# Fitting a helical minibinder to a Rieske domain protein

Our target is a Rieske domain-containing protein from Flavobacteriaceae, possibly just one domain of it.

Target sequence: MKKILLGILILILAGSCKKDDAIQAGCVSVLLPNYSFDTGNAINLNLPQYSGLQFSGNSLYVSGYSVMGFYLYNSGGSFVAFEASDPAHAPSSCSRMTLSGIELTCQCDDGNKYELLTGQQTAGATGHCLKAYRVEQNGSIIRVYN

The site is mostly loops and strands, around target residues 55–58, 73–76, 101–103 and 115–122. Facing it is a 65-residue binder with two helices.

Starting binder: YLELVNEIMKNIRETIASLQEIRKEVEAAPDSPEARRALELLDRALKAAERMYLEARRVKQELQQ

Backbone model:
Amino acid sequence: MKKILLGILILILAGSCKKDDAIQAGCVSVLLPNYSFDTGNAINLNLPQYSGLQFSGNSLYVSGYSVMGFYLYNSGGSFVAFEASDPAHAPSSCSRMTLSGIELTCQCDDGNKYELLTGQQTAGATGHCLKAYRVEQNGSIIRVYN
Amino acid sequence: YLELVNEIMKNIRETIASLQEIRKEVEAAPDSPEARRALELLDRALKAAERMYLEARRVKQELQQ
């Protein structure tokens, strides 16, 4: 009976390939504008400023794209990209979040925090999630776009 | 049950942050066979902790349905 239950659980896991970017569930990111961007070939792991991203558990803040830039994180050999502007309110001088560990904290003294693995809010009362961007890897090139 | 899963997830996030700090210290040290082995072990530990977090998140989602 335990092996049958484990087998059913594995099948359920295999069937959940419809997750949005595999990290968003049960939350909304509705207060941020949708600025079009595409990093193209700019993020190259062979360049010194990006080479640390090849190691699992490393992250990098990338400016010059999206609303207030984005955090790019190596999650177990796959990359995720999340908007740096707090999704719970409109962009402002205090809303670019800072990273400690894998947790982003809004600077607006509102108590909002999010984590980089799933984008879920970990503190605050709003139930928002990070705005995720599409990530493609081709060799040493990490392309982030919306 | 949700309170326990939330506490577990918080503890995993703290573990990942600690492993990241240890990695920074090893990366700042001179290159050596010992340092390279430590980085390999840290890579595996970080991957395992991330997998554990994602599984805890799935359990949390099931409890909320």
């Amino acid at each position: 009976m335990k092996k049958i239950l484990l087998g059913i659980l594995i099948l359920i896991l295999a069937g959940s390939c419809k997750k949005d970017d595999a990290i968003q569930a049960g939350c909304v990111s509705v207060l941020l504008p949708n600025y079009s961007f595409d990093t193209g070939n700019a993020i190259n792991l062979n360049l010194p400023q990006y080479s640390g991203l090849q190691f699992s558990g490393n992250s990098l803040y990338v400016s010059g794209y999206s609303v207030m830039g984005f955090y790019l994180y190596n999650s177990g050999g796959s990359f995720v990209a999340f908007e740096a502007s707090d999704p719970a309110h409109a962009p402002s001088s205090c809303s670019r979040m800072t990273l400690s560990g894998i947790e982003l904290t809004c600077q607006c003294d509102d108590g909002n925090k999010y984590e980089l693995l799933t984008g879920q809010q970990t503190a605050g009362a709003t139930g928002h999630c990070l705005k995720a961007y599409r990530v493609e890897q081709n060799g040493s090139i990490i392309r982030v776009y919306n | 049950y949700l309170e326990l899963v939330n506490e577990i997830m918080k503890n995993i996030r703290e573990t990942i942050a600690s492993l990241q700090e240890i990695r920074k210290e090893v990366e700042a040290a001179p290159d050596s066979p010992e340092a390279r082995r430590a980085l390999e072990l840290l890579d595996r530990a970080l991957k395992a902790a991330e997998r554990m977090y994602l599984e805890a998140r799935r359990v949390k989602q099931e409890l909320q349905q």

Every structure and binding outcome here is computed, not measured. We compare each mutant with the incumbent, the best design so far.

## 1. Q20F/E27M

Q20F/E27M appears highly detrimental to predicted binding. On the binder's first helix, Gln20 hydrogen-bonds to the target's Gly57 backbone and rests against Gly101, while Glu27 grazes Phe55 and Asn58. Both become hydrophobic, but without a reliable pose we cannot say which replacement is responsible.

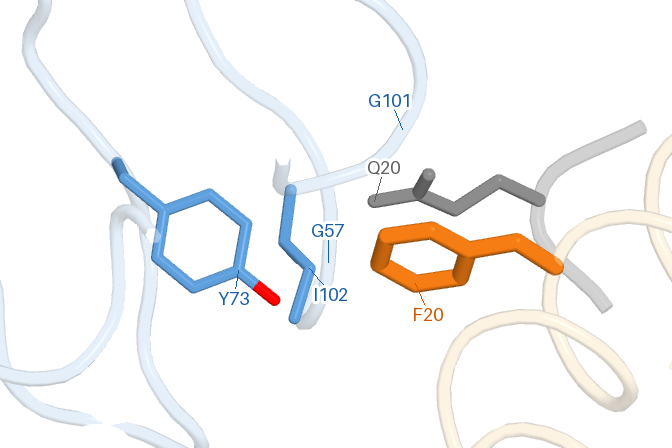
Q20F near target Gly57, Tyr73, Gly101 and Ile102, with the old side chain gray, the new orange and the target blue. Each close-up shows one of several predicted models, with close polar atoms joined by dashes; some don't hold up in repeat predictions, and the text doesn't count them.

## 2. R57F

Modelling R57F suggests better binding. On the second helix, Arg57 touches only the target's Thr118. Phenylalanine reaches Gln120 too as the binder shifts, perhaps because a flat ring offers a firmer packing surface. This becomes the incumbent.

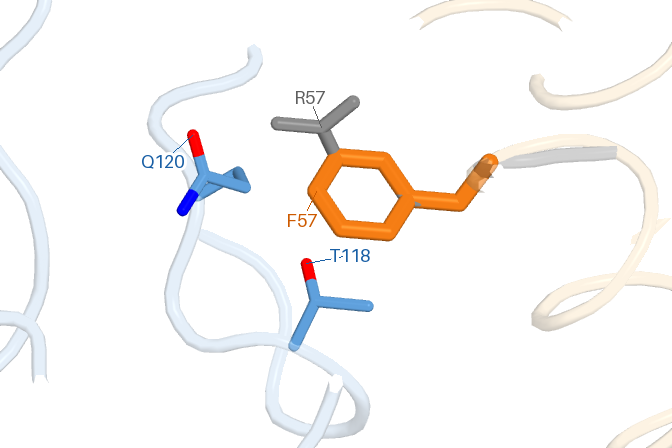
R57F near target Thr118 and Gln120, with the old binder laid onto the new pose.

## 3. D43E/L46I

A conservative second-helix pair, D43E/L46I, is predicted to strengthen binding. Glu43 keeps aspartate's hydrogen bond to the target's Ser56 backbone and, being one carbon longer, also packs against Phe55 and Ser56. Ile46, like leucine, only brushes Ser56 and Gly57. The pose moves, and we keep both without knowing their separate contributions.

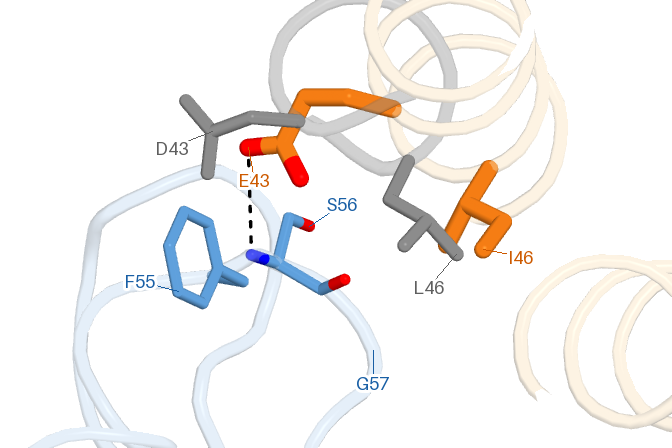
D43E/L46I near target Phe55, Ser56 and Gly57.

## 4. E43H/E55M

There is reason to expect that E43H/E55M makes binding weaker. His43 still touches the target's Ser56 but loses the backbone hydrogen bond and the Phe55 contact; the binder's Lys47 also leaves Ser56. Binder position 55 has no lasting contact either way, so histidine is the likelier cause.

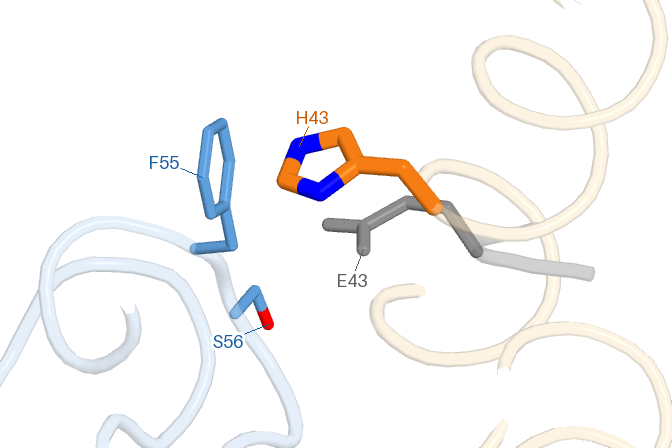
E43H near target Phe55 and Ser56.

## 5. E50Q

E50Q appears beneficial to predicted binding. Midway along the second helix, Glu50 hydrogen-bonds to the target's Ser56, Tyr73 and Gly76 backbone. Glutamine trades the Ser56 bond for one to the Asn74 backbone, and still packs against Ser75 and Leu117.

Why might that help? An amide can donate hydrogen bonds as well as accept them, and costs less to bury than a carboxylate. We carry Gln50 forward.

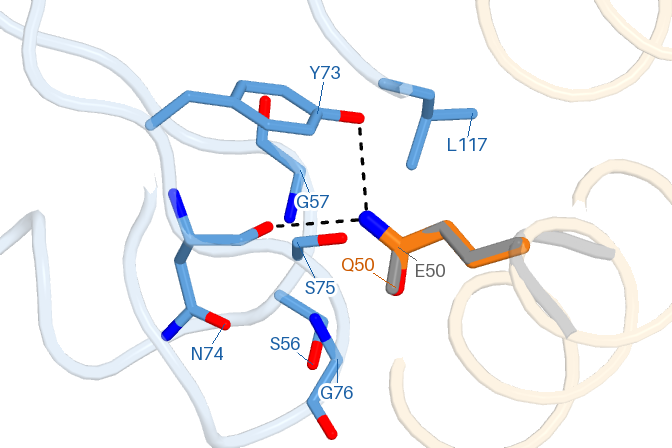
E50Q near target Tyr73, Asn74, Ser75, Gly76 and Leu117, with the old binder laid onto the new pose.

## 6. Q20T/R23Q

Modelling Q20T/R23Q suggests better binding. Thr20 gives up glutamine's bond to the target's Gly57 backbone. One turn along, Gln23 keeps arginine's bonds to the Ser56 backbone and Asn58, and adds packing against Phe55.

As the binder resettles, its Glu27 and Leu39 also meet Phe55, and Glu27 bonds to Asn58. That cluster may explain the gain, though neither replacement is tested alone. Both join the incumbent.

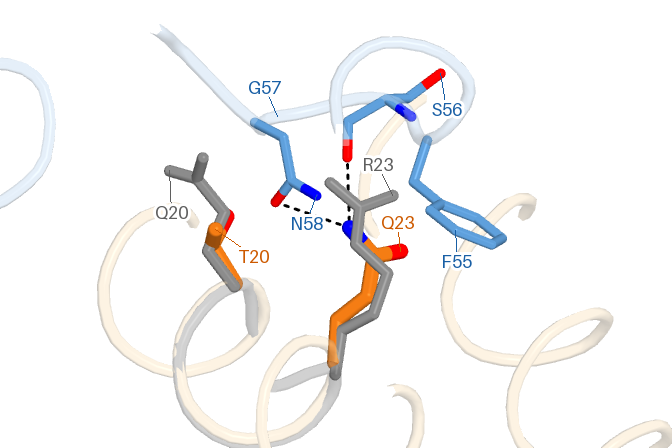
Q20T/R23Q near target Phe55, Ser56, Gly57 and Asn58, with the old binder laid onto the new pose.

## 7. Q50D

A shorter, charged side chain, Q50D, is predicted to weaken binding greatly. Aspartate bonds to the target's Tyr73 and Ser75 but loses glutamine's links to the Asn74 and Gly76 backbone. The pose shifts, and the binder's Gln23 loses its contacts too. Reach and neutrality both seem to matter, so Gln50 stays.

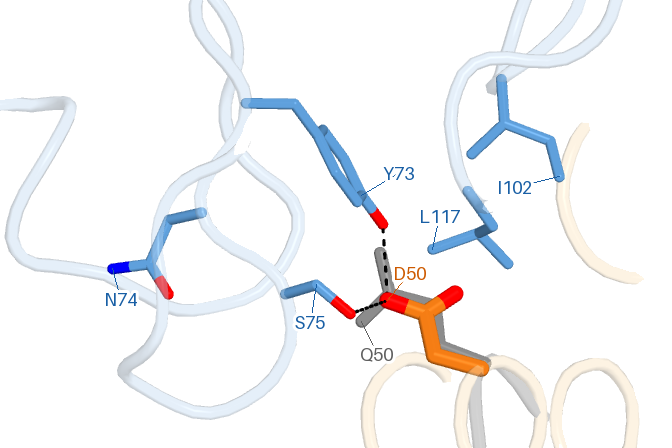
Q50D near target Tyr73, Asn74, Ser75 and Leu117, with the old binder laid onto the new pose.

## 8. T15E/L54R

There is reason to expect that T15E/L54R makes binding neither stronger nor weaker. Binder position 15 stays off the interface. Leu54 skims the target's Leu117 and Thr118, whereas arginine bonds to Ser75's side chain and backbone. The new bonds bring no evident net gain, and the incumbent stands.

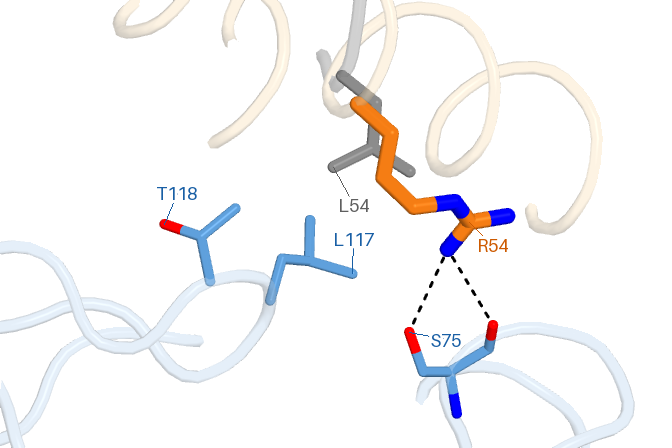
L54R near target Ser75, Leu117 and Thr118.

## 9. F57N

F57N appears inconsequential for predicted binding. Asparagine exchanges the ring's packing on the target's Thr118 and Gln120 for a hydrogen bond to Gln120. So a ring is not essential, and engaging Gln120 may be what counts. We retain Phe57.

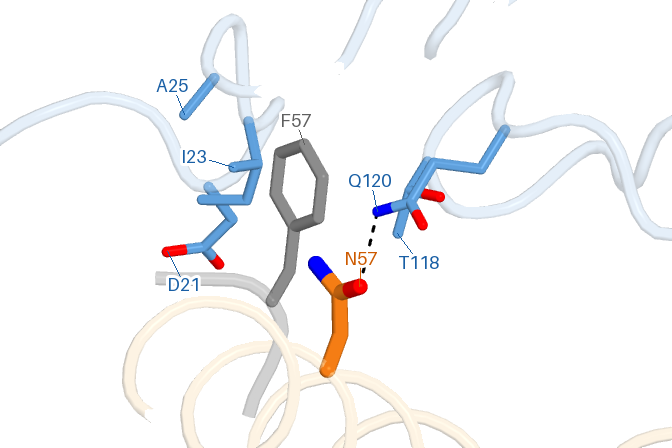
F57N near target Thr118 and Gln120.

## 10. Q23T

Modelling Q23T suggests poorer binding. Threonine still touches the target's Phe55 but seems too short for glutamine's bonds to Ser56 and Asn58. The binder's Glu27 and Leu39 also lose their contacts as the pose moves. Gln23 stays.

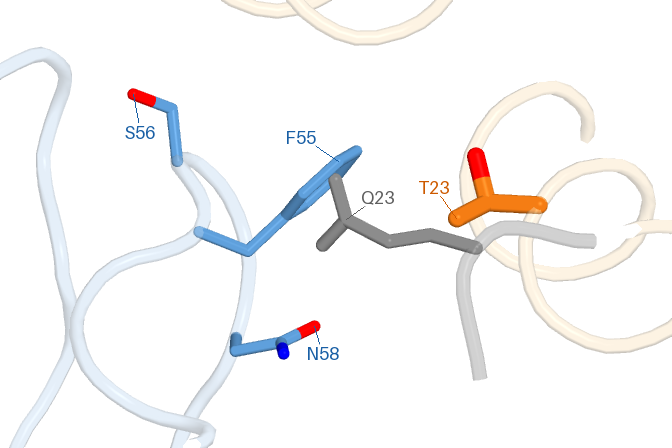
Q23T near target Phe55, Ser56 and Asn58.

## 11. A29G/L54R

A loop replacement paired with a helical one, A29G/L54R, is predicted to weaken binding. Arg54 again bonds to the target's Ser75 and now touches its Ile23. However, the binder's Gln23 and Glu27 lose Asn58, and Leu39 leaves Phe55.

Position 29 has no steady target contact, but glycine might loosen the loop between the helices. Arg54 was tolerated beside T15E, which points toward glycine without proving it.

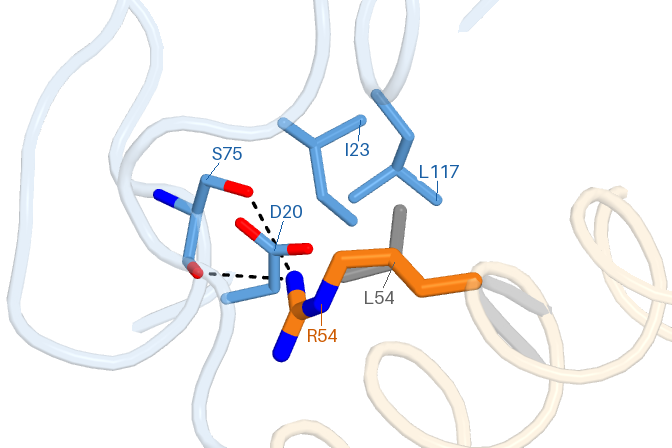
L54R near target Asp20, Ile23, Ser75 and Leu117, with the old binder laid onto the new pose.

## 12. E43Y

There is reason to expect that E43Y makes binding much weaker. Glu43 bonds to both the backbone and side chain of the target's Ser56; tyrosine hardly reaches that residue, and the binder's Leu39 slips off Phe55. As with histidine, a ring seems a poor substitute for the flexible carboxylate.

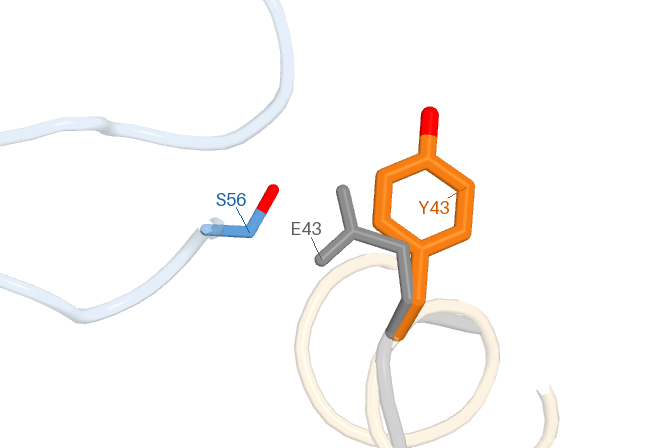
E43Y near target Ser56, with the old binder laid onto the new pose.

## 13. E55R

E55R appears inconsequential for predicted binding. Neither side chain at this second-helix position holds a target contact, which probably explains why reversing the charge matters so little. The incumbent keeps Glu55.

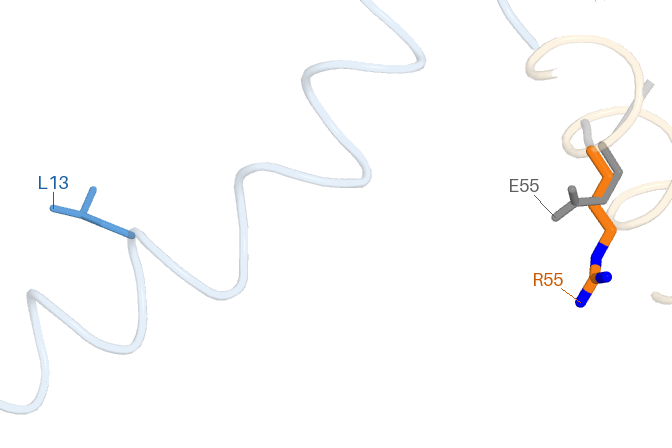
E55R near target Leu13.

## 14. Y1P/Q50L

Modelling Y1P/Q50L suggests poorer binding. The binder's first residue stays clear of the target. Leu50 packs against the target's Tyr73, Ser75 and Leu117 but cannot make glutamine's hydrogen bonds, and the binder's Tyr53 loses its bond to Glu115. Packing alone seems insufficient, although proline may contribute to the loss.

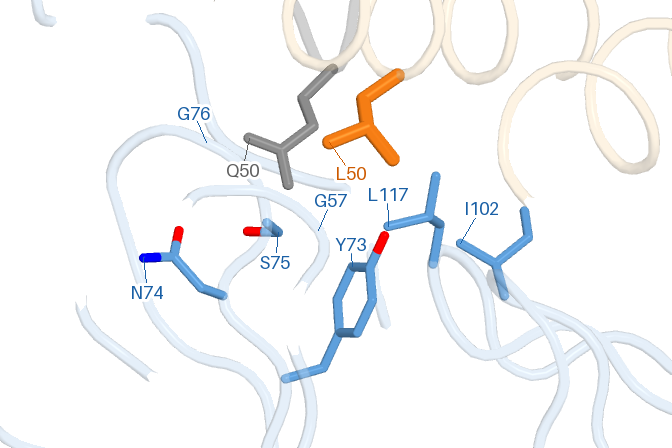
Q50L near target Tyr73, Asn74, Ser75, Gly76 and Leu117.

## 15. Q23K

A positive charge on the first helix, Q23K, is predicted to weaken binding greatly. Lysine keeps the bonds to the target's Ser56 backbone and Asn58 but leaves Phe55. The binder's Glu27 and Leu39 disengage too, though Glu43 picks up Phe55. The broken cluster probably matters, but threonine disrupts it at less cost, so contacts do not fully explain this drop.

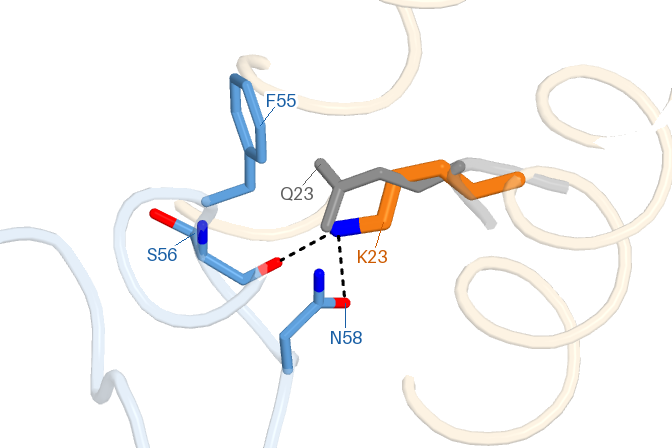
Q23K near target Phe55, Ser56 and Asn58.

## 16. E55L

There is reason to expect that E55L makes binding neither stronger nor weaker. Where glutamate has no steady contact, leucine merely grazes the target's Gly15, apparently too lightly to matter. The incumbent stands.

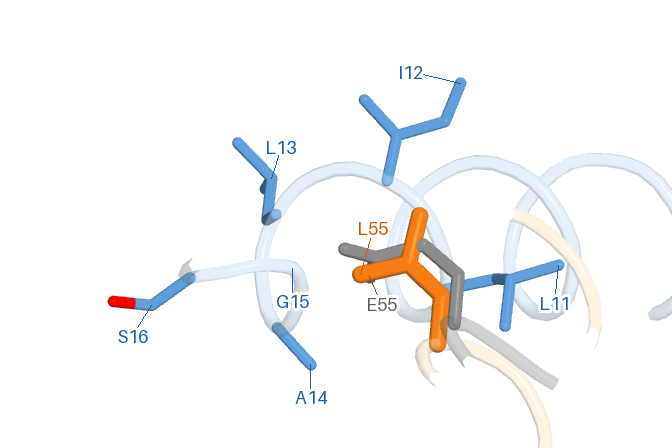
E55L near target residues Leu11 through Ser16.

## What this target wants

The best design carries Q20T/R23Q/D43E/L46I/E50Q/R57F. It is predicted to bind far better than the start, with a confidently modelled interface.

Final binder: YLELVNEIMKNIRETIASLTEIQKEVEAAPDSPEARRALELLERAIKAAQRMYLEAFRVKQELQQ

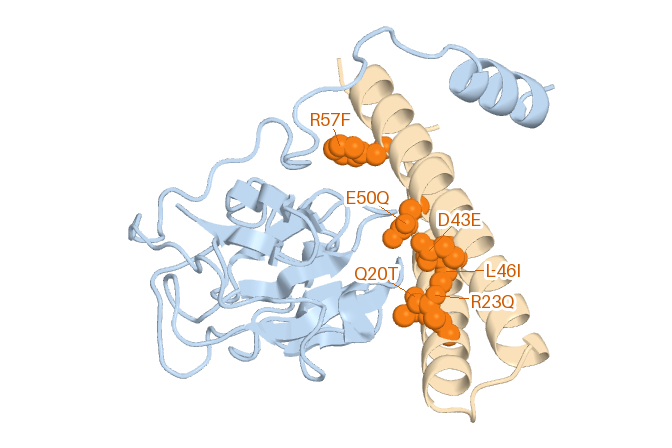
The final complex, with the target pale blue, the binder pale orange and the changed side chains as orange spheres.

The predictions favor glutamine at binder position 50, bonding to the target's Tyr73 and the Asn74 and Gly76 backbone. At the target's Phe55–Asn58 stretch, they favor a binder with Gln23 and Glu43 for hydrogen bonds, supported by Glu27, Leu39 and Ile46. Binder position 57 accepts phenylalanine or asparagine, both reaching the target's Gln120, while position 55 tolerates varied chemistry.

Other contacts persist but are never tested by replacement: the binder's Arg13 forms a salt bridge with the target's Glu103, Ile16 packs against Ile102, Lys47 meets Gly76, and Tyr53 bonds to Glu115.

The predictions argue against acids and probably leucine at binder position 50, rings at 43, and threonine or lysine at 23. Overall, they favor polar side chains long enough to reach the target's loop backbones while preserving the packing around its Phe55.